The starting design was an antibody Fv set against a putative carboxymethylenebutenolidase from Synechocystis sp. Its heavy chain reached among the target's loops with CDR-H2 and CDR-H3, while its light chain rested on a neighboring helix.

Target: MTVDIKTTLVTIPNQNLQIAGYLAEPVAVGQYPVVIVIQEIFGVNSHIRDVTERVAKEGYVAIAPAIYQRQAPGFEEGYTPEGIEAGRKLKDQTSSAEILSDLEATIAYAQTLPNVKPEEVGLIGFCFGGWIVYLGASLPTVKATASFYGAGIPHWAPGTAEPPITYTDKIQGTLYAFFGLEDTSIPMADTEQIEQALTKYQVNHKIFRYPGADHGFFCDQRASYNAEAAADAWQKVKQLFQTELK

Starting design: VH: QVQLVQSGAEVKKPGSSVKVSCKASGGTFSSYTINWVRQAPGQGLEWMGGIIPIYGTANYAQKFQGRVTITADKSTSTAYMELSSLRSEDTAVYYCARDKYDIWSGYSGMDVWGQGTTVTVSS VL: QSVLTQPPSASGTPGQRVTISCSGSSSNIGSDTVNWYQQLPGTAPKLLIYDNNQRPSGVPDRFSGSKSGTSASLAISGLQSEDEADYYCAAWDDSLSGVVFGGGIKLTVL

Co-folded model of the target and the binder:
């Protein structure tokens, strides 16, 4: 059963940086776990705001930080070739260290909110955000991670940083990873490497692979949407957060 | 290795439309931008627009906005370019070309080209 | 008028080094990678250089690219008769939100 929510534009301080954030939270008085919602390459756009609201309606304080705050404040794009080119340039200008620092700042900000349980942190992210939340799962405060079609987890990082798979031994929470079998940006071998790493380091995990689903299958605002895969994946996300975030 | 095979030559009258197809085989189609580039006789290359088949979204060069429609059919791995209100100046070879990298890795030029489709506009 | 400017022609003799220029702006070459295409008569263009200076598999190392500011260059060392072709520079243009080409340069090998 979903709950009534309110939404707010917030500013998340990280030393001298002021990170724009989209906050959605239940209106009812209570203490709620926090879920950080991480953008694709397109910024905190209408899809990411929709997901942030959907998470909050399930009884969480949900917050989406602007990952591109250093590169392009206010950046938001759609799913055209022009939007992809702009978003990819910004992705390649990011830093793994800065992304981790901004995730920590977002957690710290959420913990100042009077309706947040301070020890209950979940992550959910899509595409580039799937990559980011896998990396962010290495933070010791993260209890639950939903990584959707995260490309490059085994073999890509900006600059000279190590790819997120090399952080797998630091993951203490539960991680669910979601992939479409038609997604050519993420070959089957990559998903197998991820599964092998999670098994090797004894991370509590599940890998969901969806026949007929392609990159971006969760987004109902573009042609890649796969309603059956998206519905199943959402049920798995709800179960994950209900189990791991008290 | 991916190959792009285009539909055959067309002879059209002024004022009509043409729809050129571009079928991909032997490789990945849906997660790459498919571009359309034309070349009038004795002239240079001119980008018309592109589409990302996985998302079904296209962008167009301003010169062609309103006359060109670019679409894709993921189930057949085929992209289409339709140019309407044809004029004699639209006589050209029309190429489809796939970006070198998929949508994750970034634009870096077009490394796979179709053989070209000659469209002749004459009365 | 092409957004990127190339001279209309160039020539050289076998064994020479030739340099082909391409001039753009801050909205294209100045902020995005440059790509080069070779087009032999009657054929589709072929990607020759990507990411300013990288060669696809199968392109000889006597082809090299460079970029400085809003300008780019294609150099061909050890010129051969089969290098006679049209050469195009290209880049993404942020202000036009699309791909722009140079006007092309006809290289003649004498």
């Amino acid at each position: 059963m979903t709950v009534d929510i309110k939404t707010t534009l917030v500013t998340i301080p990280n030393q001298n940086l002021q990170i724009a954030g989209y906050l959605a939270e239940p209106v009812a008085v209570g203490q709620y776990p926090v879920v950080i919602v991480i953008q694709e390459i397109f910024g905190v756009n209408s899809h990411i705001r929709d997901v942030t609201e959907r998470v909050a309606k399930e009884g969480y304080v949900a917050i989406a930080p602007a990952i591109y705050q250093r590169q392009a404040p206010g950046f938001e794009e759609g799913y055209t070739p022009e939007g992809i080119e702009a978003g990819r340039k910004l992705k390649d200008q990011t830093s793994s260290a800065e992304i981790l620092s901004d995730l920590e700042a977002t957690i710290a900000y959420a913990q100042t909110l009077p309706n947040v349980k301070p020890e209950e942190v979940g992550l959910i992210g899509f595409c580039f955000g799937g990559w980011i939340v896998y990396l962010g799962a290495s933070l010791p405060t993260v209890k639950a991670t939903a990584s959707f079609y995260g490309a490059g987890i085994p073999h890509w990082a900006p600059g000279t940083a190590e790819p997120p798979i090399t952080y797998t031994d630091k993951i203490q929470g539960t991680l669910y990873a979601f992939f479409g079998l038609e997604d050519t940006s993420i070959p089957m071998a990559d998903t197998e490497q991820i599964e092998q790493a999670l098994t090797k380091y004894q991370v509590n995990h599940k890998i969901f692979r969806y026949p007929g689903a392609d990159h971006g299958f969760f987004c109902d605002q573009r042609a890649s949407y796969n309603a059956e895969a998206a519905a199943d994946a959402w049920q798995k996300v709800k179960q994950l957060f209900q189990t791991e975030l008290k | 290795q991916v190959q792009l095979v285009q539909s055959g030559a067309e002879v059209k009258k002024p004022g009509s439309s043409v729809k050129v197809s571009c079928k991909a085989s032997g490789g990945t189609f849906s997660s790459y931008t498919i571009n359309w580039v034309r070349q009038a006789p004795g002239q240079g290359l001119e980008w018309m627009g592109g589409i990302i088949p996985i998302y079904g979204t296209a962008n167009y060069a301003q010169k062609f906005q309103g006359r060109v429609t670019i679409t894709a059919d993921k189930s057949t791995s085929t992209a289409y370019m339709e140019l309407s209100s044809l004029r004699s100046e639209d006589t050209a070879v029309y190429y489809c070309a796939r970006d070198k990298y998929d949508i994750w890795s970034g634009y870096s030029g077009m490394d796979v080209w179709g053989q070209g489709t000659t469209v002749t506009v004459s009365s | 008028q092409s957004v990127l400017t190339q001279p209309p022609s160039a020539s050289g003799t076998p064994g020479q080094r030739v340099t082909i220029s391409c001039s753009g702006s801050s909205s294209n070459i100045g902020s995005d990678t440059v790509n080069w295409y070779q087009q032999l008569p009657g054929t589709a263009p072929k990607l020759l250089i990507y990411d300013n200076n990288q060669r696809p598999s199968g392109v000889p190392d006597r082809f090299s690219g460079s970029k400085s500011g809003t300008s780019a260059s294609l150099a061909i060392s050890g010129l051969q008769s089969e290098d006679e072709a049209d050469y195009y520079c290209a880049a993404w243009d942020d202000s036009l939100s699309g791909v722009v080409f140079g006007g092309g340069i006809k290289l003649t090998v004498l």

All structures and outcomes here were computed rather than measured. Numbering is sequential along each chain.

Step 1 swapped heavy Ser31 to Asp, Tyr55 to Phe and Ser108 to Glu. Ser31 had hydrogen-bonded to target Thr184, Tyr55 had lain against target Tyr79, Ile84, Arg222 and Ser224, and Ser108 had no steady partner. The predicted verdict was destabilizing for binding. Asp31 lost the hydrogen bond, and Phe55 lost Ser224 and a backbone bond to target Ala223. Nearby heavy Thr28 and Ser30 also let go, so a loosened CDR-H1 may have contributed.

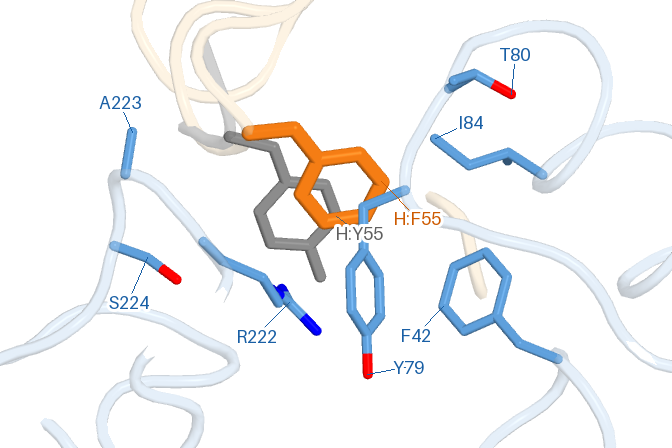
Heavy Tyr55 to Phe, old side chain gray and new orange, with target Tyr79, Ile84 and Arg222 in blue. These views use one predicted model apiece and draw its polar contacts as dashes; the text counts only contacts that most of the models share.

Step 2 swapped heavy Ile54 to Asn and Gly106 to Tyr, with light Ser31 to Glu and Ser97 to Lys. On the target, Ile54 had touched Asp214, His215 and Ser224, and Ser97 had touched Glu82, while the other two grazed the helix. Predicted binding dropped sharply. No reliable pose emerged, leaving the cause unresolved.

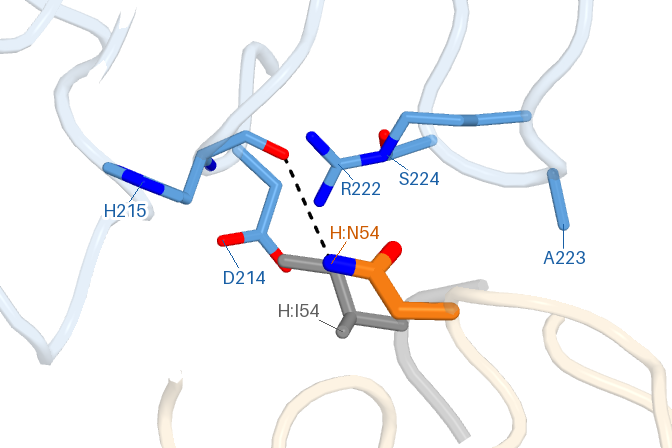
Heavy Ile54 to Asn, near target Asp214, His215 and Ser224.

Step 3 swapped heavy Ile54 to Met and Tyr55 to Phe, neighbors that had both leaned on target Ser224. This binder was predicted to bind less avidly than the current lead, still the starting design, though with some doubt. Met54 kept target His215 but lost Asp214, while Phe55 gained target Phe42 but lost the Ala223 bond. Perhaps flexible methionine fitted less snugly.

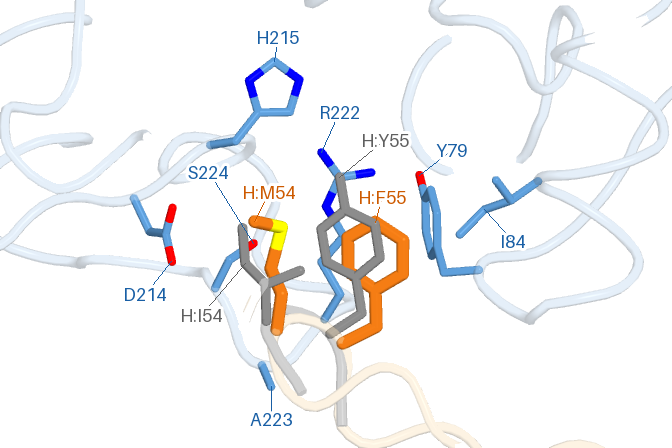
Heavy Ile54 to Met and Tyr55 to Phe, near target Tyr79, His215 and Arg222.

Step 4 swapped heavy Thr33 to Tyr, Tyr55 to Phe, Tyr101 to Thr, Ile103 to Phe and Tyr107 to Trp. Along the target helix, Thr33 had met Pro81, Tyr55 and Ile103 had shared Ile84, and Tyr107 had bonded to Glu85. Tyr101 had no steady contact. Predicted affinity improved greatly, and this became the current lead. Phe103 reached target Cys127 and His215, and Phe55 added target Phe42 while keeping the Ala223 bond. Fuller aromatic packing was a plausible reason, though no swap could be credited alone.

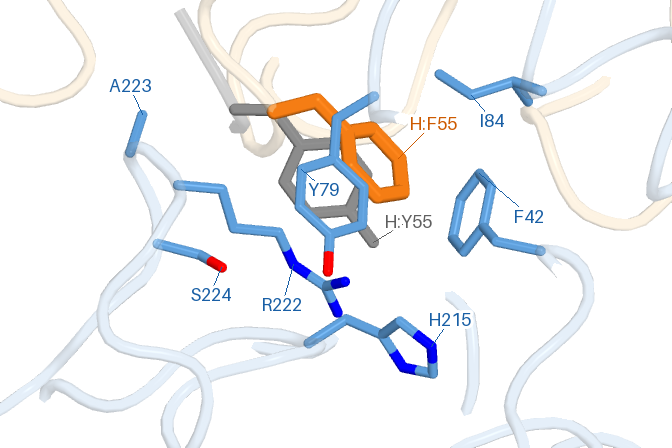
Heavy Tyr55 to Phe, among target Phe42, Tyr79, Ile84 and Arg222.

Step 5 swapped heavy Thr57 to Asn and Trp107 to Tyr. Thr57 had rested on target Thr80, and Trp107 had brushed target Glu85 and Arg88. The pair appeared detrimental to modelled binding. Asn57 added target Tyr79 and Tyr107 brushed only Glu85, small changes that did not explain the result.

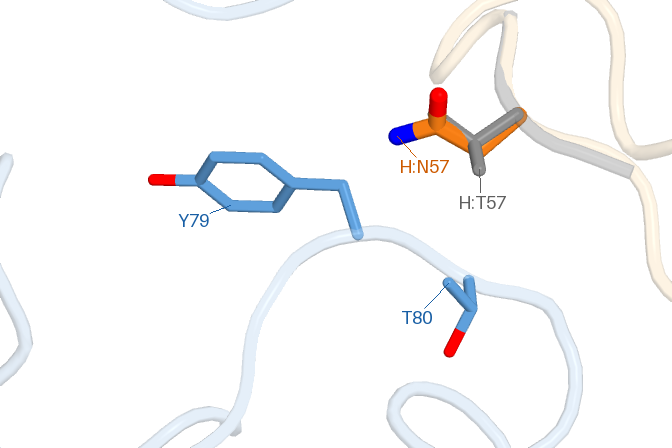
Heavy Thr57 to Asn, beside target Tyr79 and Thr80.

Step 6 swapped heavy Phe103 to Gln and Trp104 to Ala, with light Trp92 to His and Asp94 to Gln. The heavy pair had occupied a target pocket that included Ile84, Cys127, Phe128 and Ala151. Trp92 had covered target Glu82 and Glu85, and Asp94 had salt-bridged target Lys89. The computed verdict was strongly destabilizing. The binder could not be placed with confidence, plausibly because so much aromatic surface had gone, along with a charge pair.

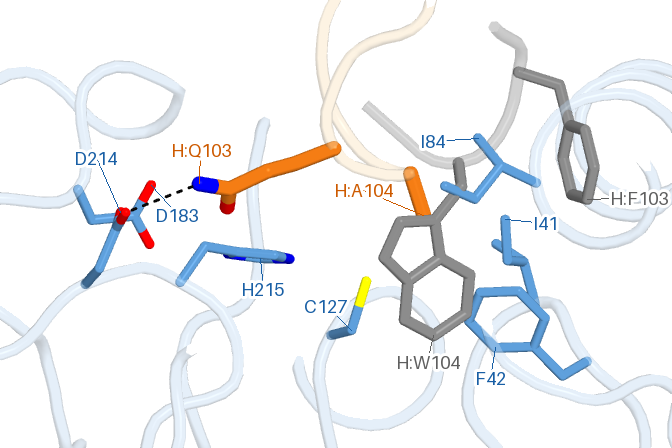
Heavy Phe103 to Gln and Trp104 to Ala near target Ile84, Cys127 and His215, with the old binder laid onto the new pose.

Step 7 swapped heavy Ile51 to Tyr, Ile52 to Trp, Ile54 to Val, Asp102 to His and Ser105 to Asp. Ile52 had touched target Ile84, Ile54 had lain on target Asp214, His215 and Ser224, and Asp102 had bonded to target Ser185; the others made only glancing contact. Predicted binding fell steeply. Val54 kept its backbone bonds but lost its packing, Trp52 added target Pro81, and His102 bonded to target Thr184. Too little bulk at 54 or too much at 52 could have been responsible.

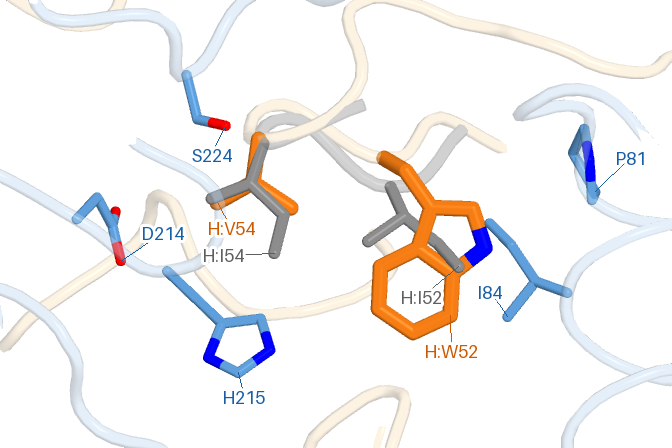
Heavy Ile52 to Trp and Ile54 to Val, near target Pro81, Ile84 and Ser224.

Step 8 swapped heavy Ser31 to Asn, Phe103 to Trp, Trp104 to Tyr and Trp107 to Tyr, with light Val99 to Tyr. Ser31 had bonded to target Thr184, Phe103 and Trp104 had filled the pocket, Trp107 had skimmed the helix, and Val99 had no steady partner. This binder was expected to bind slightly more avidly than the current lead, and replaced it. The Trp103 backbone bonded to target Arg88, and Tyr104 kept target Lys91, Cys127 and Ala151. Tyr107 settled onto the helix, bonding to the backbone of target Pro81. It had not done so in step 5, so its fit probably depended on its neighbors.

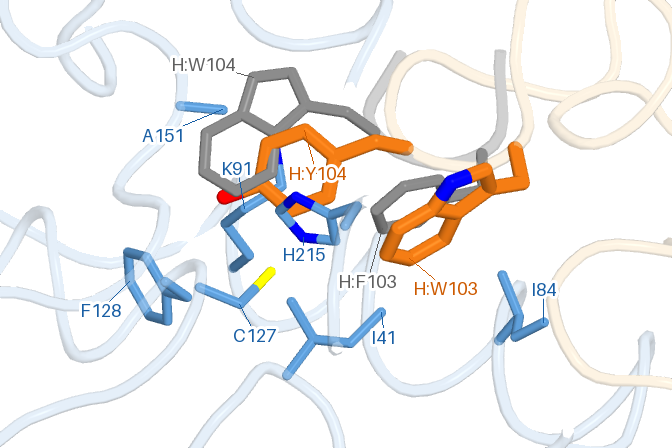
Heavy Phe103 to Trp and Trp104 to Tyr, among target Ile84, Lys91, Cys127 and His215.

Step 9 swapped heavy Trp103 to Phe and Tyr104 to Phe. The former had touched target Ile84 and His215, the latter target Lys91, Cys127 and Ala151. Predicted affinity held about steady, and the lead stayed. Both new rings kept those partners, suggesting that aromatic packing mattered more than the indole nitrogen or the hydroxyl.

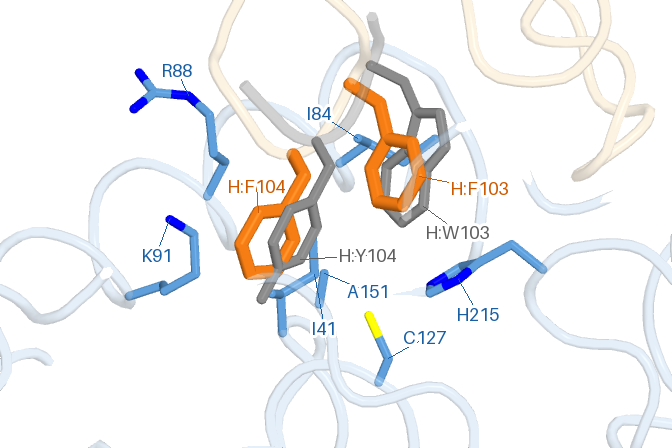
Heavy Trp103 to Phe and Tyr104 to Phe, among target Ile84, Lys91, Ala151 and His215.

Step 10 swapped only heavy Tyr104 to Glu, replacing the ring that lay against target Lys91, Cys127 and Ala151. This appeared severely detrimental to predicted binding. No dependable pose remained. A carboxylate probably could neither replace the ring's packing nor shed its water cheaply in a largely nonpolar pocket, even with a lysine nearby.

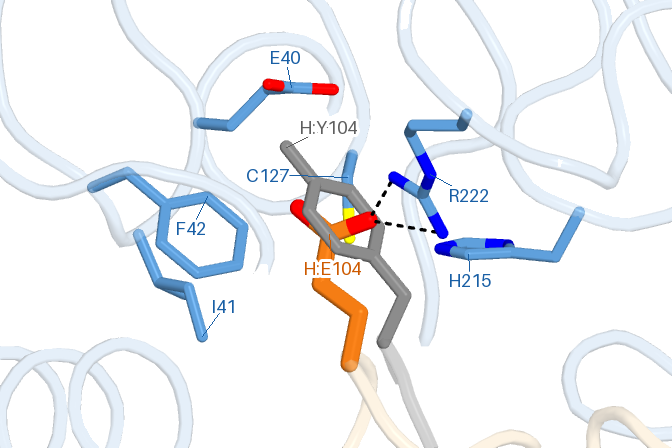
Heavy Tyr104 to Glu near target Glu40, Phe42 and Cys127, with the old binder laid onto the new pose.

Step 11 swapped heavy Lys100 to Arg, Trp103 to Phe and Ser105 to Thr. Lys100 had no lasting contact, Trp103 had touched target Ile84 and His215, and Ser105 had grazed target Arg88. The predicted verdict was roughly neutral, so the swaps were not kept. Phe103 retained that packing and added target Ile41, while the other two stayed peripheral, which likely explained the tolerance.

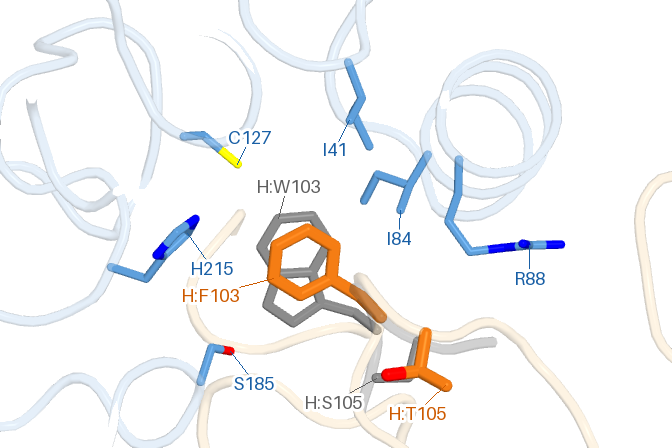
Heavy Trp103 to Phe and Ser105 to Thr, near target Ile41, Ile84, Arg88 and His215.

Step 12 swapped heavy Ile54 to Leu, where isoleucine had touched target Asp214, His215 and Ser224. Predicted binding rose slightly, making this the current lead. Leu54 kept only Asp214, but heavy Trp103 gained a hydrogen bond to target Ser185. Moving the side chain's branch point may have let the loops settle differently, since the local contacts alone did not explain the gain.

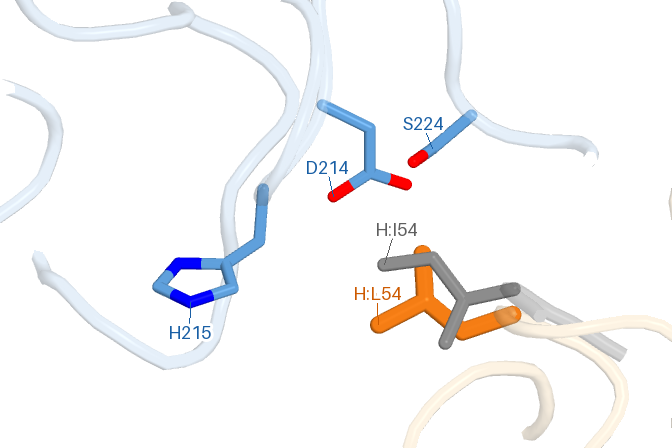
Heavy Ile54 to Leu, beside target Asp214, His215 and Ser224.

Step 13 swapped heavy Trp103 to Tyr. The tryptophan had lain against target Ile84 and His215 and bonded to Arg88 and Ser185. The variant was expected to bind slightly less avidly than the current lead. Tyr103 kept Ile84 but traded packing against His215 for a hydrogen bond and lost both earlier bonds, apparently an unequal exchange.

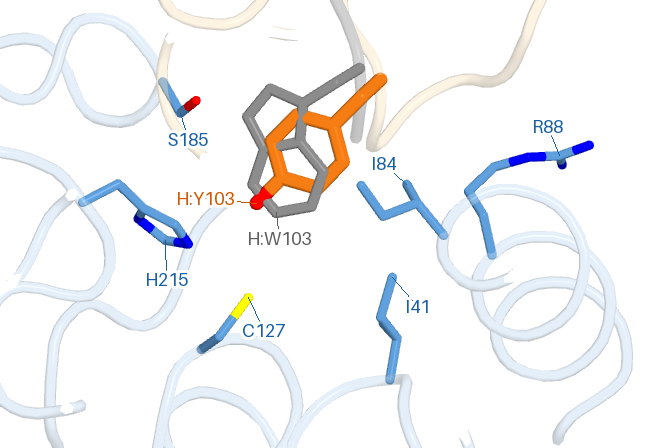
Heavy Trp103 to Tyr, among target Ile84, Arg88, Ser185 and His215.

Step 14 swapped heavy Ile52 to Trp, at a position resting on target Pro81. Predicted affinity declined greatly. Trp52 reached target Ile84 as well as Pro81, but heavy Tyr33 lost Pro81, heavy Trp103 lost Ile84, and heavy Asn59 lost its bond to target Glu82. The large ring seemed to crowd out its neighbors, and it may also have hurt in step 7.

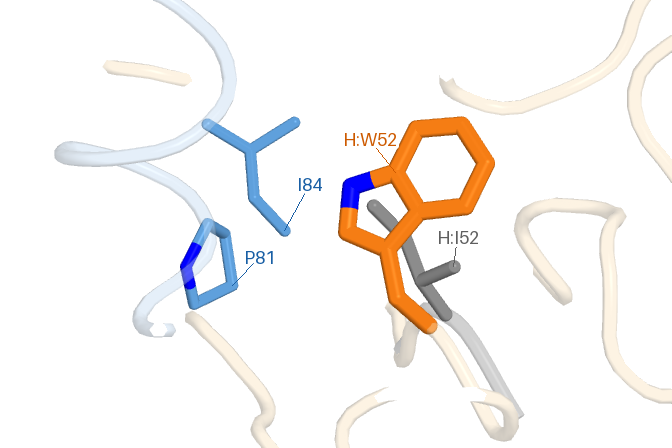
Heavy Ile52 to Trp, beside target Pro81 and Ile84.

The best design overall was the lead from step 12, built on steps 4 and 8 and predicted to bind far better than the start.

Final design: VH: QVQLVQSGAEVKKPGSSVKVSCKASGGTFSNYYINWVRQAPGQGLEWMGGIIPLFGTANYAQKFQGRVTITADKSTSTAYMELSSLRSEDTAVYYCARDKTDWYSGYSGMDVWGQGTTVTVSS VL: QSVLTQPPSASGTPGQRVTISCSGSSSNIGSDTVNWYQQLPGTAPKLLIYDNNQRPSGVPDRFSGSKSGTSASLAISGLQSEDEADYYCAAWDDSLSGYVFGGGIKLTVL

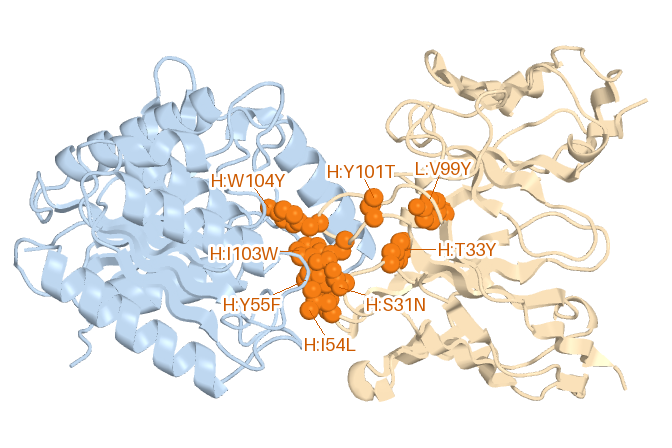
The final complex, target pale blue and binder pale orange, with side chains that differ from the start as orange spheres.

Against this target, the predictions favored aromatics at heavy 103 and 104: Trp or Phe at 103 against target Ile84 and His215, and Tyr, Phe or Trp at 104 against target Lys91, Cys127 and Ala151. In heavy CDR-H2 they favored a compact Ile52, Leu narrowly over Ile at 54, and a ring at 55 beside target Tyr79 and Arg222, though Phe there was never tested alone. Around that core, the best design kept hydrogen bonds from heavy Asn31 and Asp102 to target Thr184 and Ser185, heavy Tyr107 and light Trp92 on the helix, and light Asp32 and Asp94 paired with target Lys89. The clearest things to avoid, each isolated by a single swap, were an acid at heavy 104 and tryptophan's bulk at heavy 52.